# Fitting two helices to the sheet of an ATP-binding protein

A face built from β-strands poses a chemical problem: a binder must cover its nonpolar side chains while accommodating the hydroxyls, charges and backbone edges among them. Here that face belongs to an ATP-binding protein from Actinoallomurus, and the binder has 69 residues and two helices. All structures and binding outcomes are computer predictions, not measurements.

Target sequence: MDHLPMFQALSFTAAESTVPAIRRWVSIVVGEFGRRDRCSNAELIISELATNAVKAAPGKLIKVMIARDGEESVLSVWDPAPELPEVSPDPLADLDDDDFDHNGGRGLLLVRSAAIAWGCIPTPDQGGKWVWARI

Starting binder: RYRELLRRQEEEQLEFMKEFLRDVREYLRRSGRSRRDRRQARANAEFFKFMEKVFREFKEEVEERRRRQ

Predicted structure:
Amino acid sequence: MDHLPMFQALSFTAAESTVPAIRRWVSIVVGEFGRRDRCSNAELIISELATNAVKAAPGKLIKVMIARDGEESVLSVWDPAPELPEVSPDPLADLDDDDFDHNGGRGLLLVRSAAIAWGCIPTPDQGGKWVWARI
Amino acid sequence: RYRELLRRQEEEQLEFMKEFLRDVREYLRRSGRSRRDRRQARANAEFFKFMEKVFREFKEEVEERRRRQ
């Protein structure tokens, strides 16, 4: 395994044409981390996260971050839009503890099925939020 | 010239991570007590610990590389 940084981040202008570029960059980085077995999951997750950021903040700057520690990687996307998703941060959580209709396909199943965990963190000083997913 | 570009990229990445960790720490400090916040707080706390470790090790890797040039 080559000496690659444990962390890479880039900024992108939020446009529909940018999502494929983000997806490709993330797939390359995850592969370079030695996790080619995770590239399909990473592409799926980052496409959903980036698309949500582009929809929330079109034309604005968004940030994409990839980090690894051991066998796990985290994908994160920041956008400046203030609205927060009301989403369970634990995809393995007992669904009886909240109102999620996981079986009903309520728009978050792709991330939950492809990620070990995910969540959302507002950034009070900048506005906006990070949405992260662990794979 | 390549070394200078690499150093600038590394500094930008370190500053990015510092700002990121500051923002996450501030959110975790302010988290409320709602049922949603409790589940989110656990997952976000583990995420923060993951990123804190990544930052510490990345920073040390950069510093070590610069000492061995």

Each design makes substitutions in the reference, the best binder so far, and is compared with it.

## Helix 2 and the middle of the sheet

What do N44H, F50Y and K53P do to the starting binder?

Prediction: Affinity is far lower, with no reliable bound structure. Originally, binder N44 hydrogen-bonds to target C120 and W132, binder F50 covers target A67 and V74, and binder K53 pairs with target D69. Proline may disrupt the helix, but its effect is not isolated.

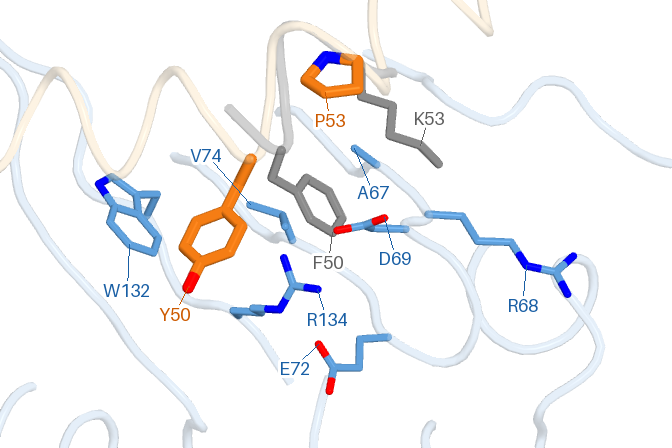
F50Y and K53P near target A67, D69 and V74, with old side chains gray, new ones orange and target residues blue. The close-ups each come from a single predicted structure, whose polar contacts are dashed; a bond that most other predictions lack is treated as absent in the text.

How does a design with D23L, F47V and K53I fare?

Prediction: It is expected to be a much weaker binder, and its placement is uncertain. The substitutions remove polar partners for target Q126 and D69, plus a ring lying against target V74, I121 and W132. Valine may be too small for that patch.

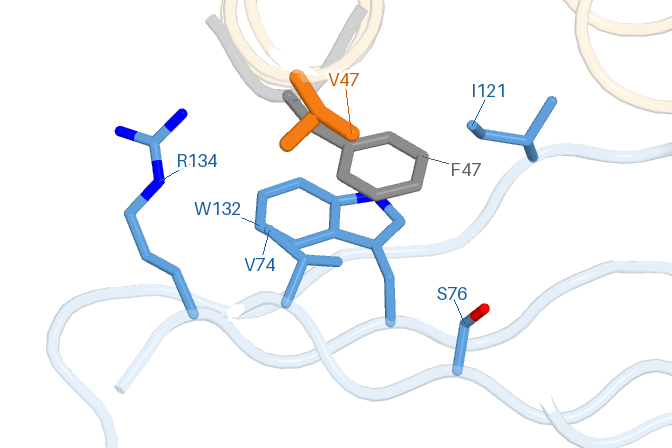
F47V beside target V74, I121 and W132.

What about F47Y with M51Y?

Prediction: Affinity is higher, and this design becomes the reference. Binder Y47 keeps the old ring's packing and adds a hydrogen bond to target S76, while binder Y51 covers target F7, M65 and A67 as methionine did. Either tyrosine could account for the gain, which comes although binder Q13 and K53 lose contacts.

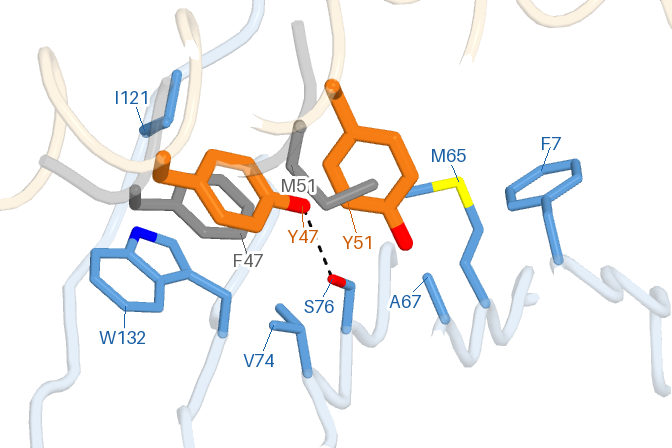
F47Y and M51Y among target F7, M65, S76 and W132.

## Helix 1 and the rim of the site

With both tyrosines carried forward, what follows from Q13S, F16I and F20G?

Prediction: A weaker binder is expected. Binder S13 bonds to the backbone of target A9, and binder I16 trades target F7 and W130 for L10. Glycine gives up nearly all of binder F20's packing against target M65 and W130, a plausible source of the loss.

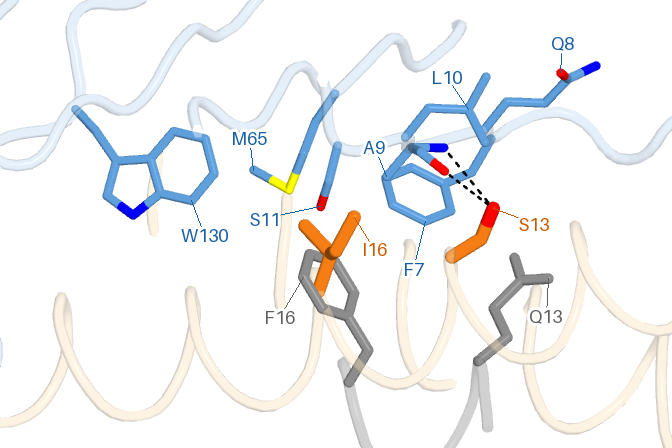
F16I and Q13S near target F7, A9, L10 and M65.

Where do Y27M, K53V and E57Q take the design?

Prediction: Affinity is lower. Methionine meets target I121 and P122 as tyrosine did, binder position 53 remains without a stable partner, and binder Q57 reaches target M6. These contacts do not explain the decline.

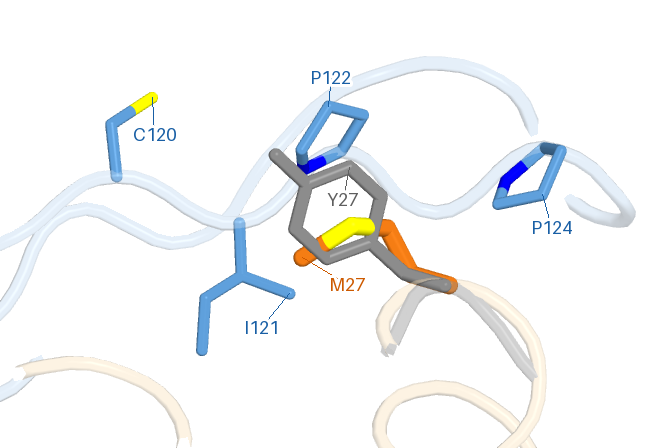
Y27M beside target I121 and P122.

What happens with Q40Y, K53M and V54N?

Prediction: The design is expected to bind much more weakly. Binder position 40 switches its hydrogen bond from the backbone of target C120 to that of P85. Binder positions 16, 51 and 54 all lose target F7, so uncovering that nonpolar ring may be costly.

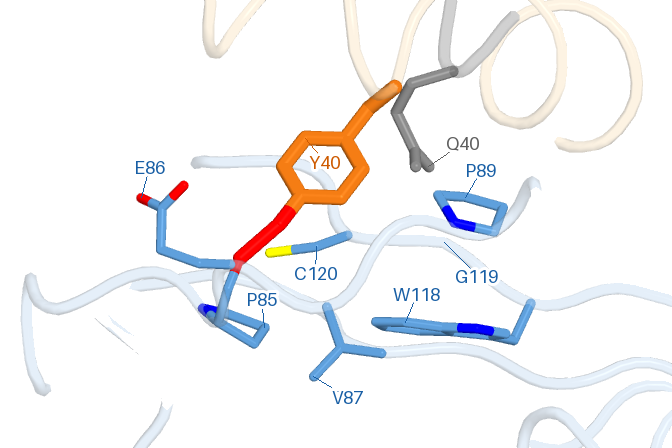
Q40Y near target P85, P89 and C120.

How do Q13A, F20L and R30W compare with the reference?

Prediction: Affinity is lower. Leucine retains target W130 but loses M65, suggesting that it spans less of the sheet than phenylalanine. Binder A13 touches target F7, binder W30 finds no lasting partner, and binder D23 loses its hydrogen bond to target Q126.

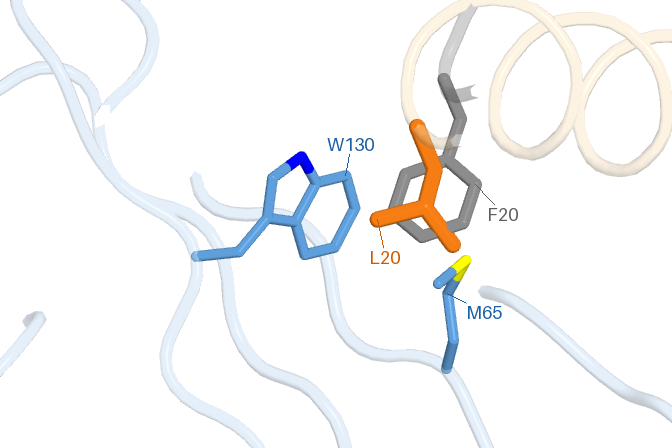
F20L beside target M65 and W130.

What is the effect of Y27F, F50H and E61D?

Prediction: A far weaker binder is expected. Binder F27 preserves the packing against target I121 and P122. Histidine hydrogen-bonds to target D69 but gives up A67, R68 and V74, and its smaller, more polar ring probably suits this patch less well.

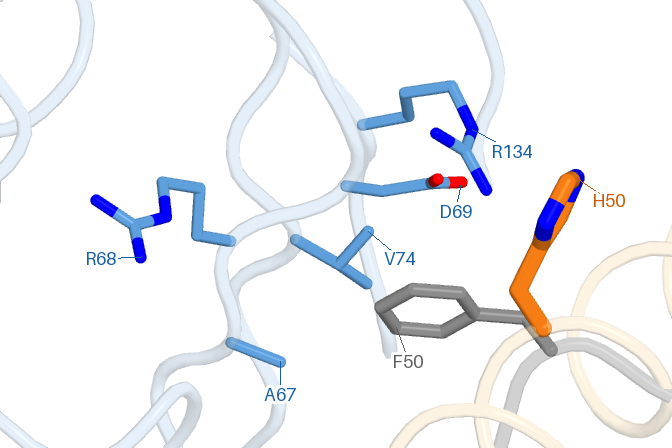
F50H near target A67, R68, D69 and V74.

## The strand around target A9 and contacts across the sheet

What comes of Q13L, F16E and N44F?

Prediction: Affinity is far lower, and the complex cannot be modelled reliably. A carboxylate replaces the ring that covered target F7, A9, M65 and W130, while phenylalanine cannot make the side-chain hydrogen bonds of binder N44. Either change could be damaging.

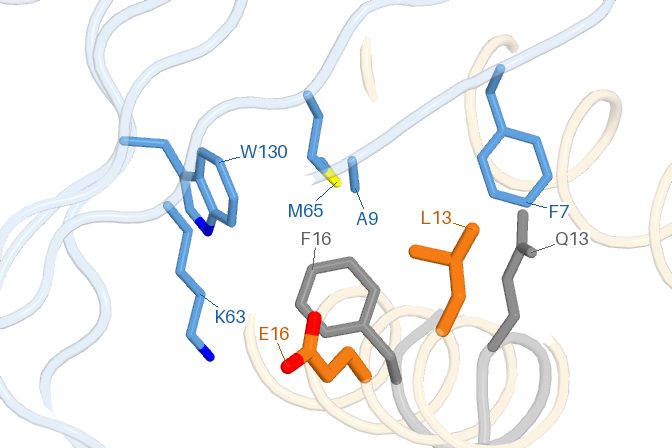
F16E and Q13L near target F7, A9, K63 and M65.

How does the reference respond to M17I and E26R?

Prediction: Affinity is about the same, so neither substitution is kept. Isoleucine takes over methionine's contact with target F7. Arginine forms a salt bridge with target D125, perhaps worth little on a loop where water competes for both charges.

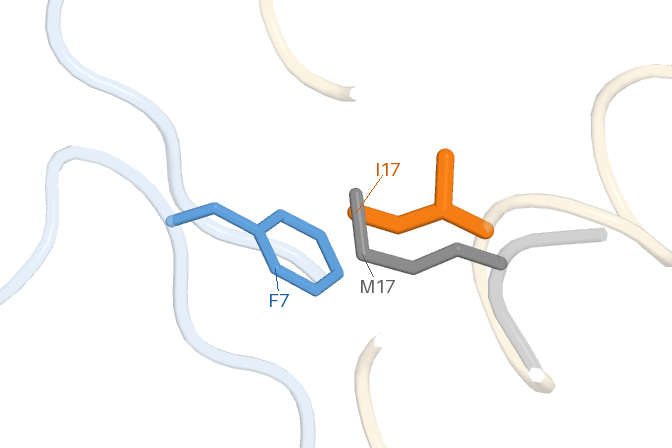
M17I beside target F7.

What if M17V and Q40T accompany F50H?

Prediction: This is expected to be a much weaker binder. Valine still touches target F7, but threonine loses the bond to the backbone of target C120. Histidine bonds to target D69 and this time keeps A67 and V74, though not R68. It may nonetheless be a poor replacement for a nonpolar ring.

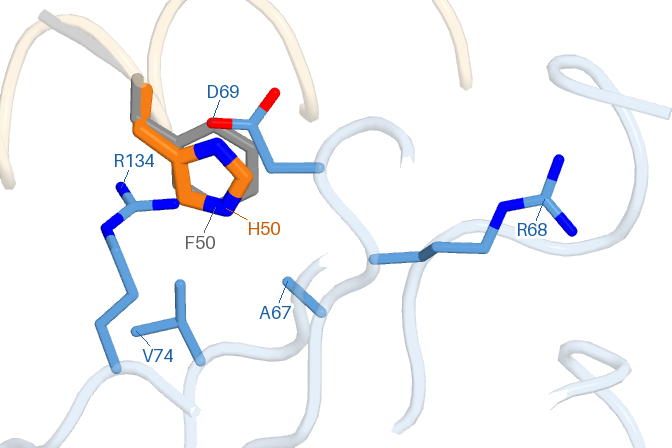
F50H among target A67, D69 and V74.

What do Q9H, F16I and M17I bring?

Prediction: A stronger binder is expected, and all three substitutions enter the reference. Binder H9 gains target L10, binder I16 exchanges target F7 and W130 for L10, and binder I17 maintains contact with target F7. Hydrogen bonds also form from binder E12 to target S11 and from binder Q13 to the backbone of target A9. Helix 1 may fit this strand better, though no single substitution can be credited.

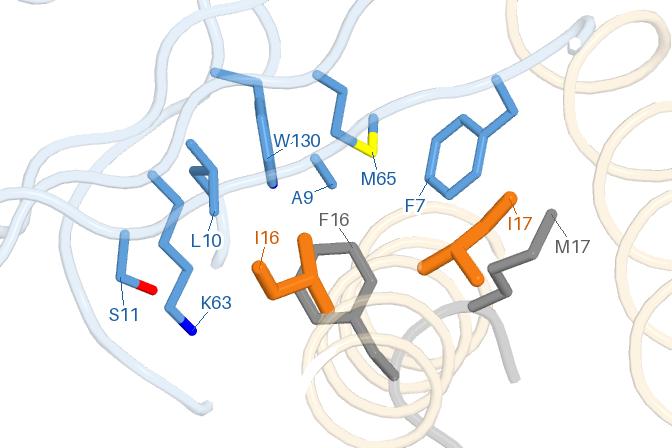
F16I and M17I near target F7, A9, L10 and S11.

From this reference, what do Q13W, N44G and F58M do?

Prediction: Affinity is far lower. Tryptophan keeps the bond to target A9 and adds F7 and Q8, but binder H9 and E12 lose their hold on the strand. Methionine retains target F7. Glycine forfeits the hydrogen bond to target W132 and may also loosen helix 2.

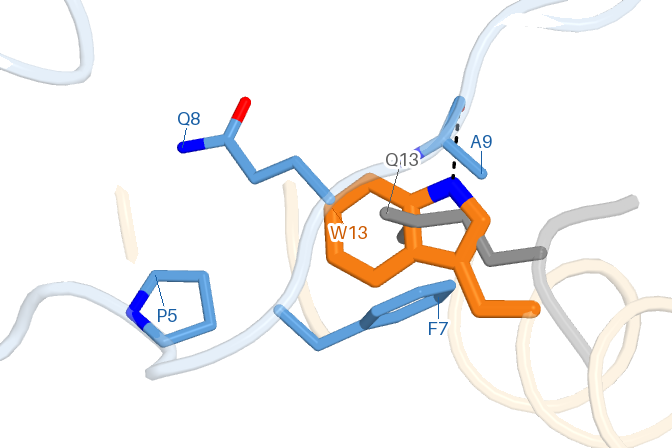
Q13W beside target F7, Q8 and A9.

And what of Q13S, V24A and E61M?

Prediction: Affinity is essentially unchanged, and the reference stays. Serine preserves the bond to the backbone of target A9, alanine still reaches target I121, and binder position 61 remains unengaged. Smaller side chains seem tolerable at binder positions 13 and 24.

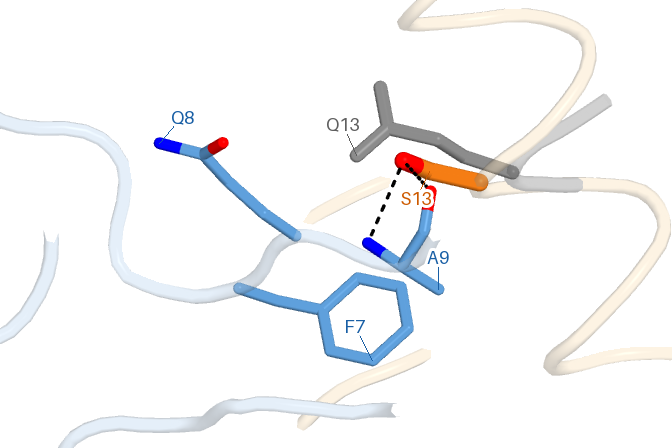
Q13S near target F7, Q8 and A9.

## The patch around target I121

How do E15R, F20G and V24A fare together?

Prediction: The binder is expected to be much weaker. Binder position 15 has no stable contact before or after, and alanine again meets target I121. Since V24A is tolerated in the previous design, the likelier cause is losing binder F20's ring from target M65 and W130.

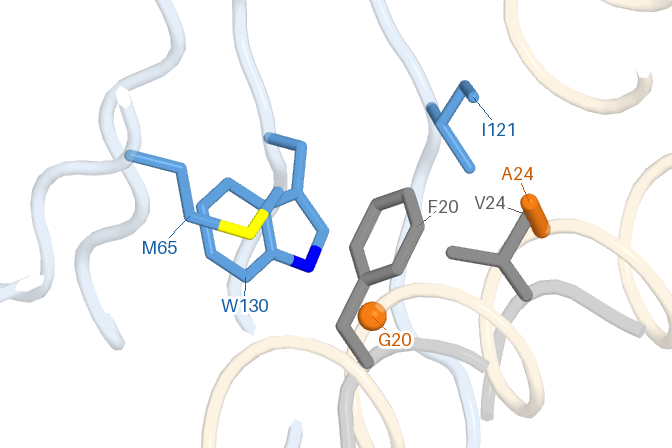
F20G and V24A near target M65, I121 and W130.

What results from E12K, D23E and N44P?

Prediction: Affinity is lower. Glutamate bonds to the backbone of target D125 and Q126, but sits near the like charge of D125. Lysine loses the hydrogen bonds to target S11, and proline the one to target W132. These losses may outweigh the new loop contacts.

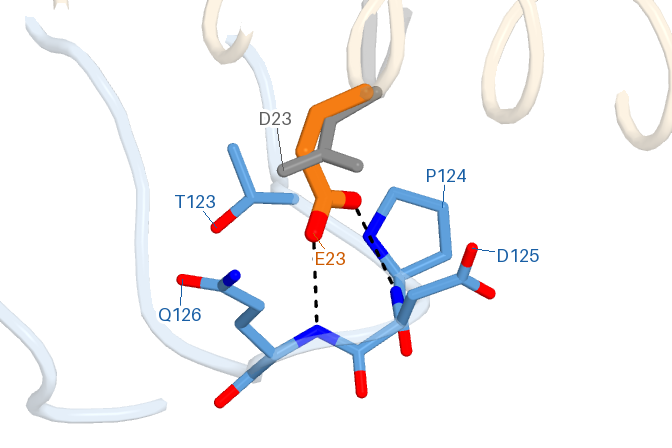
D23E beside target T123, D125 and Q126.

What does methionine do in V24M, N44M and F58M?

Prediction: Affinity is far lower. The new side chains still pack against target I121, W132 and F7, but the hydrogen bond to W132 is gone and binder Y27, A43 and F50 lose some packing. Nonpolar bulk apparently cannot stand in for binder N44.

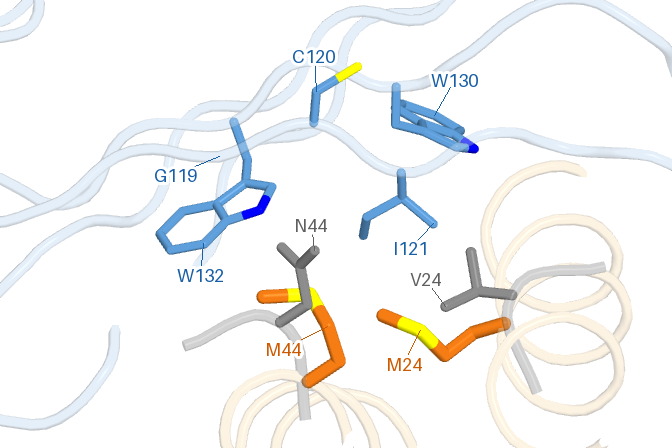
N44M and V24M near target I121, W130 and W132.

## The whole interface

The best design carries Q9H, F16I, M17I, F47Y and M51Y, and its predicted affinity is far higher than the starting binder's.

Final sequence: RYRELLRRHEEEQLEIIKEFLRDVREYLRRSGRSRRDRRQARANAEYFKFYEKVFREFKEEVEERRRRQ

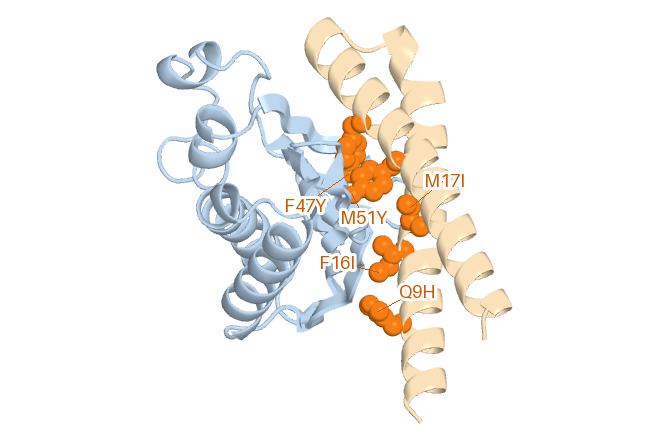
The final complex, with the target pale blue, the binder pale orange and the side chains that differ from the start as orange spheres.

The predictions favor aromatic cover across the sheet: binder F20 on target M65 and W130, binder Y47 on target V74, I121 and W132, binder F50 on target A67 and V74, and binder Y51 on target F7 and M65. Along the neighbouring strand, they favor binder H9, I16 and I17 as a group, against target F7, A9 and L10.

They also favor well-placed polar groups: binder N44 bonding to target W132, the hydroxyl of binder Y47 to target S76, and binder E12 and Q13 to target S11 and A9. Extra polar contacts with the loop around target D125 bring no evident gain.

Because substitutions come in groups, the warnings for single positions are inferences. The predictions argue against shrinking binder F20 or the ring at position 47, putting histidine at binder position 50, replacing binder N44, or placing proline within helix 2.